Notebook: an antibody Fv on the iron-only hydrogenase system regulator

An arginine in one of the target's strands is the most distinctive feature of this site: three light-chain residues reach it, one of them through a salt bridge. The target is the iron-only hydrogenase system regulator from Eubacteriales, and the binder is an antibody Fv, a heavy and a light variable domain. All structures and outcomes here are computed from models and interface scores; none is measured.

Target sequence: MSAEVENRIAVISIIIEELKNAGRINELLSENAEHIIGRMGIPHRHRDLSIICIVLDAPMDVVSSLSGKIGMIDGVTSKTVTGKKSYKNQKPF
Starting design: VH: EVKLEESGGGLVQPGGSMKLSCVASGFKGYVYDINWVRQSPEKGLEWVAEIQVNVYIDVTYYAESVKGRFTISSDKSKRSVYLQMNNLRAEDTGIYFCSLDFFDDVYWGQGTLVTVSS VL: QAVVTQESALTTSPGETVTLTCRSSTGAVTYNDMPNWVQEKPDHLFTGLIGGTDYLVPGVPARFSGSLIGDKAALTITGAQTDDEAIYFCALLDDNHWVFGGGTKLTVL

A model of the two together, with the target as the first chain:
Amino acid sequence: MSAEVENRIAVISIIIEELKNAGRINELLSENAEHIIGRMGIPHRHRDLSIICIVLDAPMDVVSSLSGKIGMIDGVTSKTVTGKKSYKNQKPF
Amino acid sequence: EVKLEESGGGLVQPGGSMKLSCVASGFKGYVYDINWVRQSPEKGLEWVAEIQVNVYIDVTYYAESVKGRFTISSDKSKRSVYLQMNNLRAEDTGIYFCSLDFFDDVYWGQGTLVTVSS
Amino acid sequence: QAVVTQESALTTSPGETVTLTCRSSTGAVTYNDMPNWVQEKPDHLFTGLIGGTDYLVPGVPARFSGSLIGDKAALTITGAQTDDEAIYFCALLDDNHWVFGGGTKLTVL
């Protein structure tokens, strides 16, 4: 009858070249923390930049909203890869 | 409200072992970092170890002064982190705090006292 | 490994602006050093204030702010209050190891 909320797996790769904006990214990630199942961060000191890769298990409207908000931040480059299969919204543990 | 609670401290003789626990609550998420930091009059605040908790994979780092003697681990379903301390020395004496880093939101526990004395 | 240096003590008055600094022996402090600021009150009550350079931890009063000033990390209290009297530690990330400063005792008279 009503559509169940279905989740997708997505990976967001983030390159932060204006590091003063890292706080805004972390704020956005914290607001979506229940959907984040993995994160890797590399402070690439030789180039004065930082790299974040996050793995999401989330509804597509969450993935799209977060991707869009990150993409609007000055000095930040991001790409999002989304898996094609949908899953029931289910906690990993 | 995010809350951290350490336990397991006490008196132990040099060469002995002790296991500390840190239980975290009050947040919604599966990815977070826990650091153990100790405080002593001689050294002030000293970082001991870190565990970066993810759903499936943990990444750990240790201060040189404890490497090989201390092991940090997690029980993800209990939101608990443990610090197994072996071959304890007098200089390991201090108040041990766990600190949560949740996407740059930082929280500290109340501490548990570890005394290493003959 | 880096040595992190802070003023040992500072005195201010209620309503004044005070800035605490945090310097690294290895060079200028950058955002990638992840400067953190933590407040200690009696009895060993630690409160995280700044989670990375300038990120104000939720629930921390807005009078606290973090920044980089010259080669140093800085914690600024704009309009100090008597209950801001505490010890303030900074921590910098050096090759996946956190290094704490010796702490600054702030007195508010």

Numbering is sequential along each chain, not an antibody scheme. The arginine is target R45, met by light-chain N32, D33 and L93. Nearby, light-chain Y31 lies on target L19 and K20, and light-chain Y55 on G23 and E27. The heavy chain covers the rest. Its first two CDR loops follow the target strand I37 to R39 and the tail residues P92 and F93, while its third loop lies over the helix residues N26, L29, S30 and A33. Each mutant below is built on the reference, meaning the best design so far, and is compared with it.

1. The mutation is heavy-chain F103M, in the third CDR loop. In the reference, F103 lies against target L29, S30, I36 and R39. F103M appears to impair predicted binding to the target severely, so the reference stands. The model gives M103 no position that can be trusted, so its contacts cannot be read. Methionine is also hydrophobic but has no aromatic ring, and the loss of that flat, rigid surface is a possible reason.

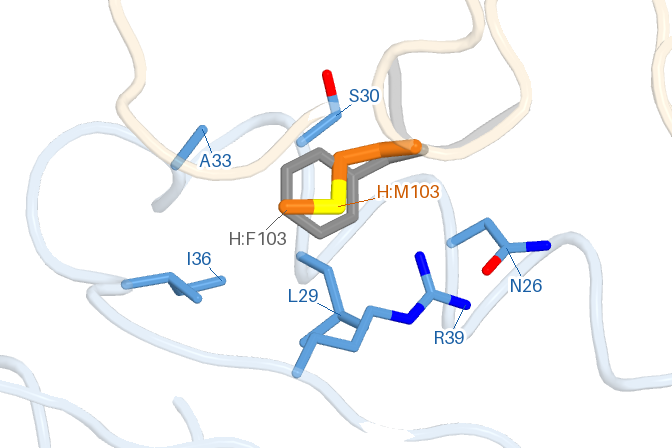
Close-up of heavy-chain F103M, with the old side chain in gray, the new one in orange and target residues N26, L29, S30, A33, I36 and R39 in blue. In every panel, a dashed line is a polar contact in that particular model; the text follows the consensus of the predictions, so the two can differ.

2. The mutation is heavy-chain N54Q, in the second CDR loop. The N54 side chain hydrogen-bonds to the backbone of target R39. The N54Q variant is likely to bind the target more avidly than the reference, by the model's estimate, and it becomes the new reference. Q54 keeps the hydrogen bond to the R39 backbone and also rests against G38. Glutamine has the same amide group on a side chain one carbon longer, which probably accounts for the added contact.

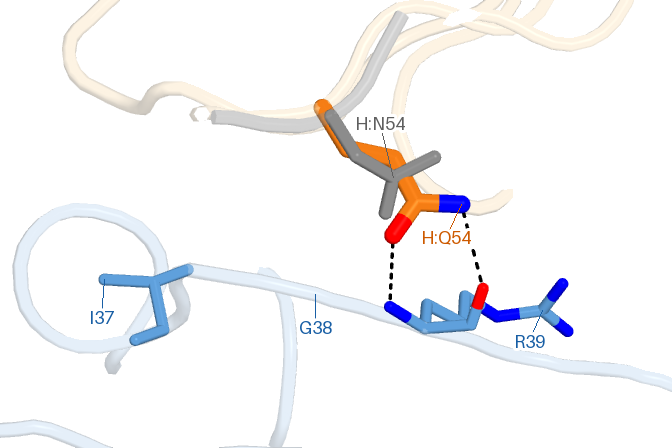
Close-up of heavy-chain N54Q beside target residues I37, G38 and R39.

3. The mutation is heavy-chain V55I, one residue along in the same loop. V55 pairs backbone to backbone with target I37 and packs against I37, P92 and F93. Owing to V55I, the modelled complex weakens, and the reference is kept. I55 still covers all three target residues, but the backbone hydrogen bond to I37 is gone, and heavy-chain F103 loses its contact with N26. Isoleucine is one carbon larger than valine, and that extra bulk may push the loop off its pairing.

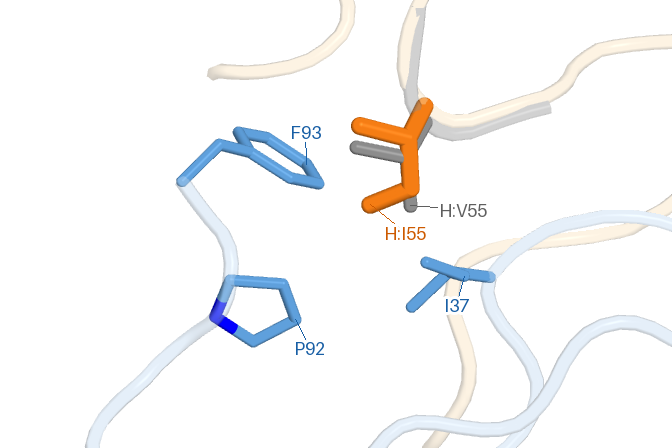
Close-up of heavy-chain V55I beside target residues I37, P92 and F93.

4. The mutation is light-chain Y31K, in the first CDR loop. Y31 packs against target L19 and K20. Y31K: a worse binder, according to the prediction, and the reference does not change. K31 still touches L19 but no longer K20. Elsewhere the light chain loses the backbone hydrogen bond from N32 to R45 and the contact between Y55 and E27. Lysine replaces a broad aromatic ring with a flexible charged chain, which plausibly covers this patch less well.

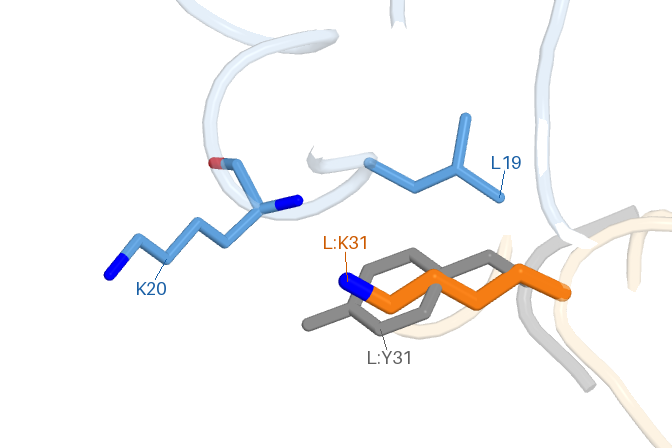
Close-up of light-chain Y31K beside target residues L19 and K20.

5. The mutation is heavy-chain F103L. In the present reference F103 sits among target N26, L29, S30 and I36. This binder, carrying F103L, is predicted to underperform the reference by a wide margin, and the reference stays. No dependable placement emerges for L103, so its contacts remain unknown. Leucine is hydrophobic but smaller and not aromatic; as with methionine at this position, greasiness alone does not seem to replace the ring.

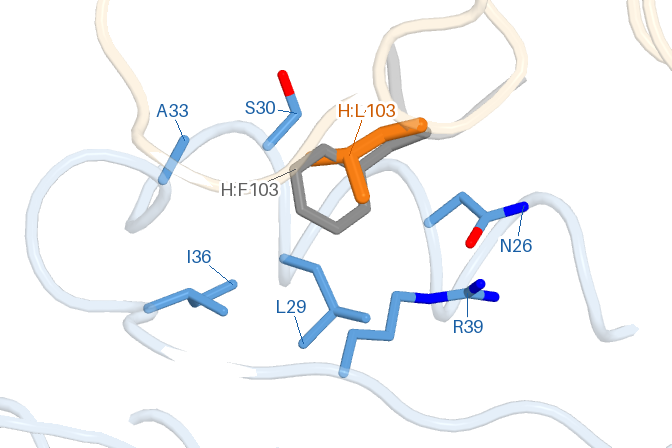
Close-up of heavy-chain F103L beside target residues N26, L29, S30, A33, I36 and R39.

6. The mutation is heavy-chain Y30K, in the first CDR loop. Y30 packs against target E34, P92 and F93. Y30K appears to impair predicted binding to the target badly, and it is not carried forward. K30 hydrogen-bonds to the backbone of F93 and still touches that residue, but contact with E34 and P92 is lost. Heavy-chain F103 gains A33, while Q54 loses G38, V55 loses P92 and K76 loses F93. The new hydrogen bond apparently does not make up for the lost aromatic packing.

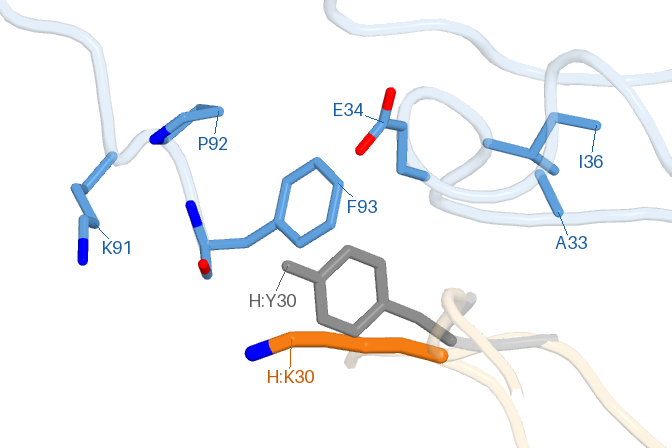
Close-up of heavy-chain Y30K beside target residues A33, E34, I36, K91, P92 and F93.

7. Three mutations come together: heavy-chain Y30H, heavy-chain V55E and light-chain N32K. Y30 covers target E34, P92 and F93. V55 pairs with the I37 backbone and packs against I37, P92 and F93. N32 lies against P43 and R45, with its backbone bonded to R45 and its side chain to the backbone of L49. The triple variant is likely to bind the target far less avidly than the reference, as modelled, and is dropped. None of the three new residues has a reliable position. A glutamate among hydrophobic neighbors and a lysine beside an arginine both look unfavorable, but the loss cannot be assigned to any one mutation.

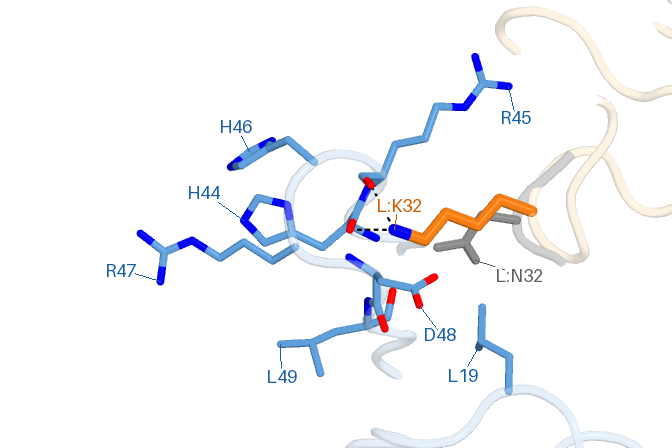
Close-up of light-chain N32K beside target residues L19, H44, R45, H46, R47, D48 and L49.

8. The mutation is light-chain L93I, in the third CDR loop. The backbone of L93 hydrogen-bonds to target R45. Owing to L93I, the complex weakens in the prediction, and the reference holds. I93 makes only marginal contact with R45, and the backbone hydrogen bond is no longer seen. Isoleucine is as large as leucine but branches closer to the backbone, which may disturb the local shape that the bond depends on.

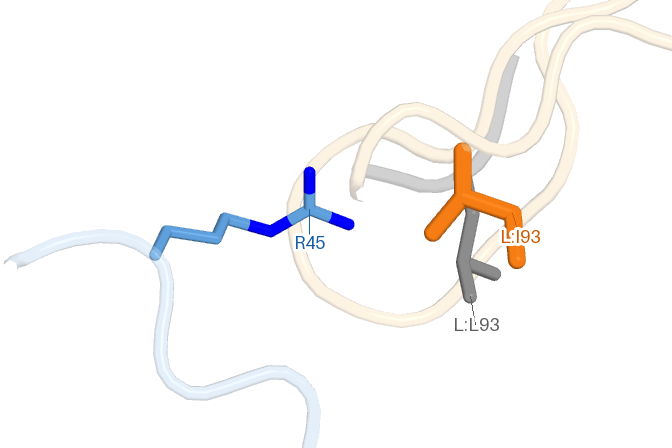
Close-up of light-chain L93I beside target residue R45.

9. The mutation is heavy-chain Y30I. Y30 packs against target E34, P92 and F93. Y30I: a much worse binder, by prediction, and the reference is unchanged. I30 keeps E34 and P92 and adds I36 and I37, but leaves F93. Heavy-chain F103 gains A33 and D105 gains a hydrogen bond to S30, while Q54 loses G38 and V55 loses both P92 and its backbone bond to I37. A hydrophobic side chain without a ring seems not to be enough here.

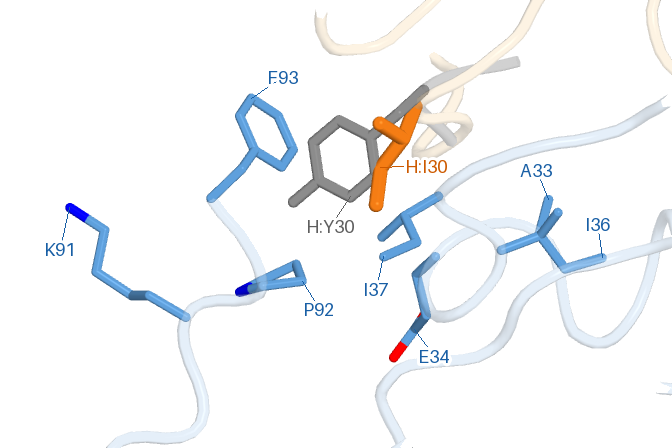
Close-up of heavy-chain Y30I beside target residues A33, E34, I36, I37, K91, P92 and F93.

10. The mutation is light-chain Y31E. Y31 packs against target L19 and K20. This binder, now with Y31E, is expected to underperform the reference, which remains in place. E31 touches L19 only. An acid near K20 might be thought favorable by charge, yet no contact with that lysine appears. Lysine and glutamate carry opposite charges and both do worse here, so the shared loss of the aromatic ring is the likelier cause.

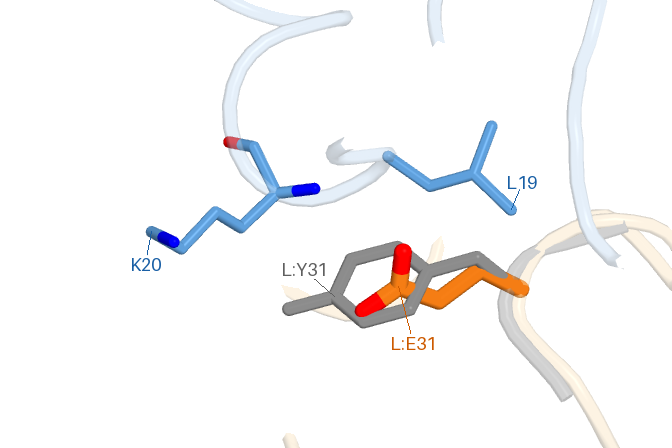
Close-up of light-chain Y31E beside target residues L19 and K20.

11. The mutation is heavy-chain V31L, in the first CDR loop. V31 packs along the target strand, on I36, I37, G38 and R39. V31L appears to impair binding to the target in the model, and the reference is retained. L31 touches the same four residues, so the trouble shows elsewhere: Q54 loses both G38 and its hydrogen bond to the R39 backbone, and V55 loses its backbone bond to I37. F103 gains A33. The larger leucine may crowd the neighboring loop.

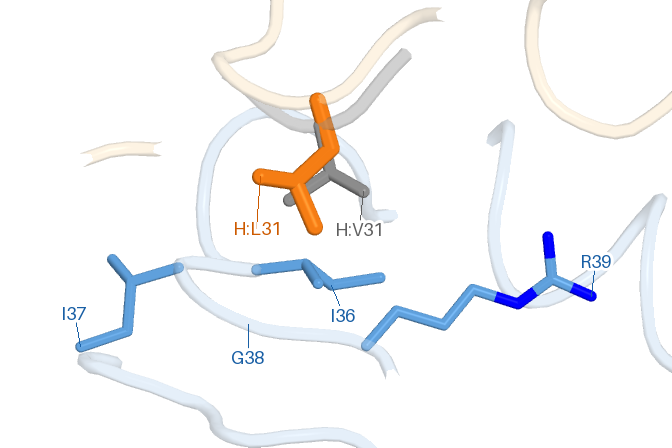
Close-up of heavy-chain V31L beside target residues I36, I37, G38 and R39.

12. Three mutations come together: heavy-chain F102L and D104T, and light-chain Y31D. F102 packs against target A33, D104 hydrogen-bonds to N26, and Y31 covers L19 and K20. The triple variant is likely to bind the target much less avidly than the reference, on the computed ranking, and is set aside. The model is unsure where any of the three new side chains lies. Two aromatic rings are lost at once, which may contribute, but the individual effects cannot be separated.

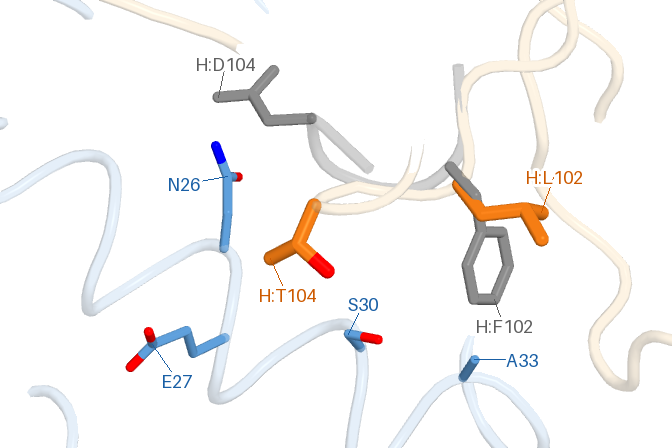
Close-up of heavy-chain D104T and F102L beside target residues N26, E27, S30 and A33.

13. The mutation is heavy-chain F103R. F103 sits among target N26, L29, S30 and I36. Owing to F103R, the complex weakens greatly in the prediction, and the reference stands. R103 cannot be placed with confidence. Arginine is long and charged, a poor match for a largely hydrophobic setting, and like methionine and leucine it lacks the aromatic ring.

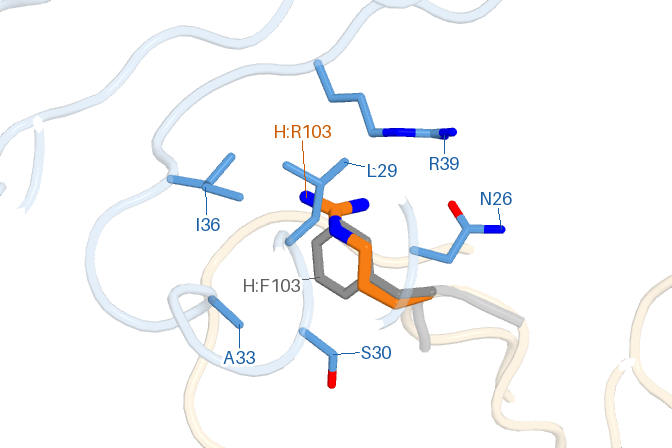
Close-up of heavy-chain F103R beside target residues N26, L29, S30, A33, I36 and R39.

14. Three mutations come together: heavy-chain F102Y and D105R, and light-chain N32L. F102 packs against target A33, and D105 only grazes S30. N32 lies on P43 and R45, with a backbone bond to R45 and a side-chain bond to the backbone of L49. F102Y, D105R and N32L together: a better binder, as predicted, and the new reference. Y102 keeps A33. R105 forms a salt bridge with E27 and a hydrogen bond to S30. L32 keeps its backbone bond to R45 and packs more widely, on L19, P43, R45, D48 and L49, though the side-chain bond is gone. V55 loses P92, K76 loses F93 and light-chain Y55 loses E27. Opposite charges at R105 and E27 offer one likely reason, but the gain belongs to the set.

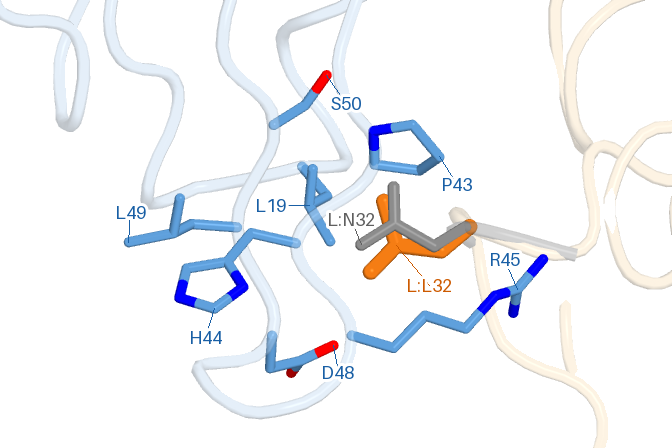
Close-up of light-chain N32L beside target residues L19, P43, H44, R45, D48, L49 and S50.

15. The mutation is heavy-chain D104F, in the third CDR loop. D104 hydrogen-bonds to target N26. This binder, carrying D104F, is predicted to outperform the reference and takes its place. F104 gives up the hydrogen bond but packs against A22, G23 and N26, and light-chain Y55 regains its contact with E27. A large aromatic side chain probably suits the small, open surface of an alanine and a glycine better than a short acid does.

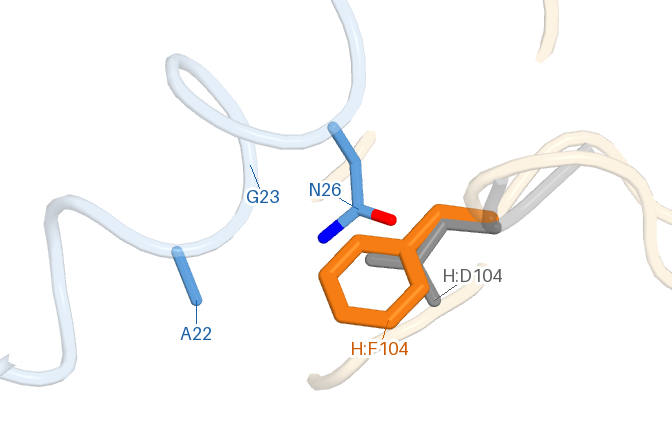
Close-up of heavy-chain D104F beside target residues A22, G23 and N26.

16. The mutation is heavy-chain G29I, in the first CDR loop. G29 has no side chain and comes only just within reach of target A33 and E34. G29I appears to impair predicted binding to the target strongly, and the reference is kept. I29 packs against A33, F103 gains R39 and R105 gains packing on S30; light-chain L32 loses L49. These contacts do not explain so large a loss. Bulk where there was none may strain the loop, but that is only a guess.

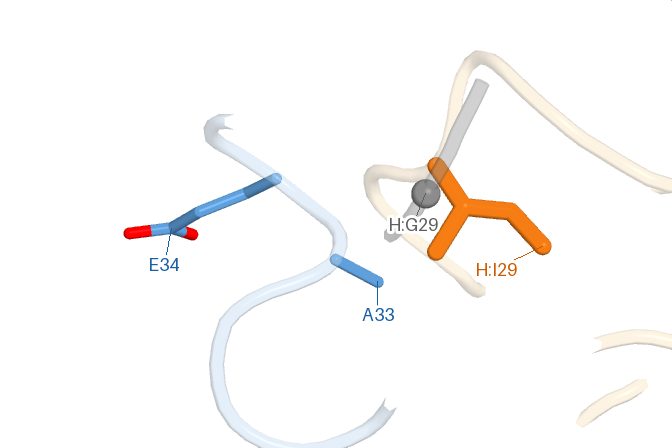
Close-up of heavy-chain G29I beside target residues A33 and E34.

17. The mutation is heavy-chain Y30D. Y30 packs against target E34, P92 and F93. The Y30D variant is likely to bind the target less avidly than the reference, by computation, and the reference is unchanged. D30 has little more than a glancing touch on A33 and F93. Heavy-chain K76 gains F93 and V31 loses R39. A short acid cannot replace the broad packing of tyrosine. The contacts do not show why the loss looks smaller than with lysine or isoleucine.

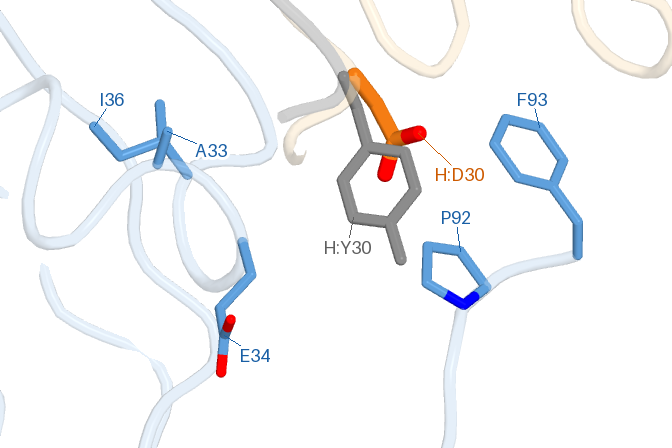
Close-up of heavy-chain Y30D beside target residues A33, E34, I36, P92 and F93.

The best design overall is therefore the mutant from entry 15, which carries heavy-chain N54Q, F102Y, D104F and D105R with light-chain N32L. It is predicted to bind far better than the starting design.

Final design: VH: EVKLEESGGGLVQPGGSMKLSCVASGFKGYVYDINWVRQSPEKGLEWVAEIQVQVYIDVTYYAESVKGRFTISSDKSKRSVYLQMNNLRAEDTGIYFCSLDYFFRVYWGQGTLVTVSS VL: QAVVTQESALTTSPGETVTLTCRSSTGAVTYLDMPNWVQEKPDHLFTGLIGGTDYLVPGVPARFSGSLIGDKAALTITGAQTDDEAIYFCALLDDNHWVFGGGTKLTVL

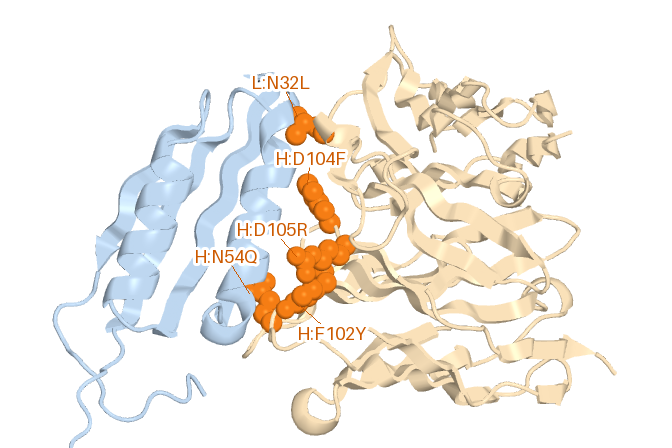
The whole final complex, with the target in pale blue, the binder in pale orange and the side chains that differ from the start as orange spheres.

What this target wants from a binder, as far as the predictions go, is aromatic surface at a few fixed points. Heavy-chain F103, set among target N26, L29, S30, A33 and I36, is the clearest case: methionine, leucine and arginine are all predicted to cost a great deal. Heavy-chain Y30 should stay tyrosine over E34, P92 and F93, since lysine, isoleucine and aspartate each look worse alone. Light-chain Y31 is favored over lysine or glutamate on L19 and K20. At heavy-chain 104, phenylalanine is favored over aspartate against A22, G23 and N26.

Along the target strand from I37 to R39, the predictions favor a close fit and intact hydrogen bonds. Heavy-chain V31 and V55 are best left as valine, because one more carbon at either is predicted to hurt. Glutamine at heavy-chain 54 keeps the bond to the R39 backbone and adds G38. Glycine at heavy-chain 29 should not gain bulk.

Around R45, light-chain L93 is preferred to isoleucine, with its backbone bond preserved. Light-chain D33 forms a salt bridge with R45 throughout but is never varied, so its worth is untested. Leucine at light-chain 32, arginine at heavy-chain 105 facing E27, and tyrosine at heavy-chain 102 are supported only as a group. The losses with heavy-chain V55E and light-chain N32K are just as entangled, so caution about charge at those two positions is reasonable but unproven.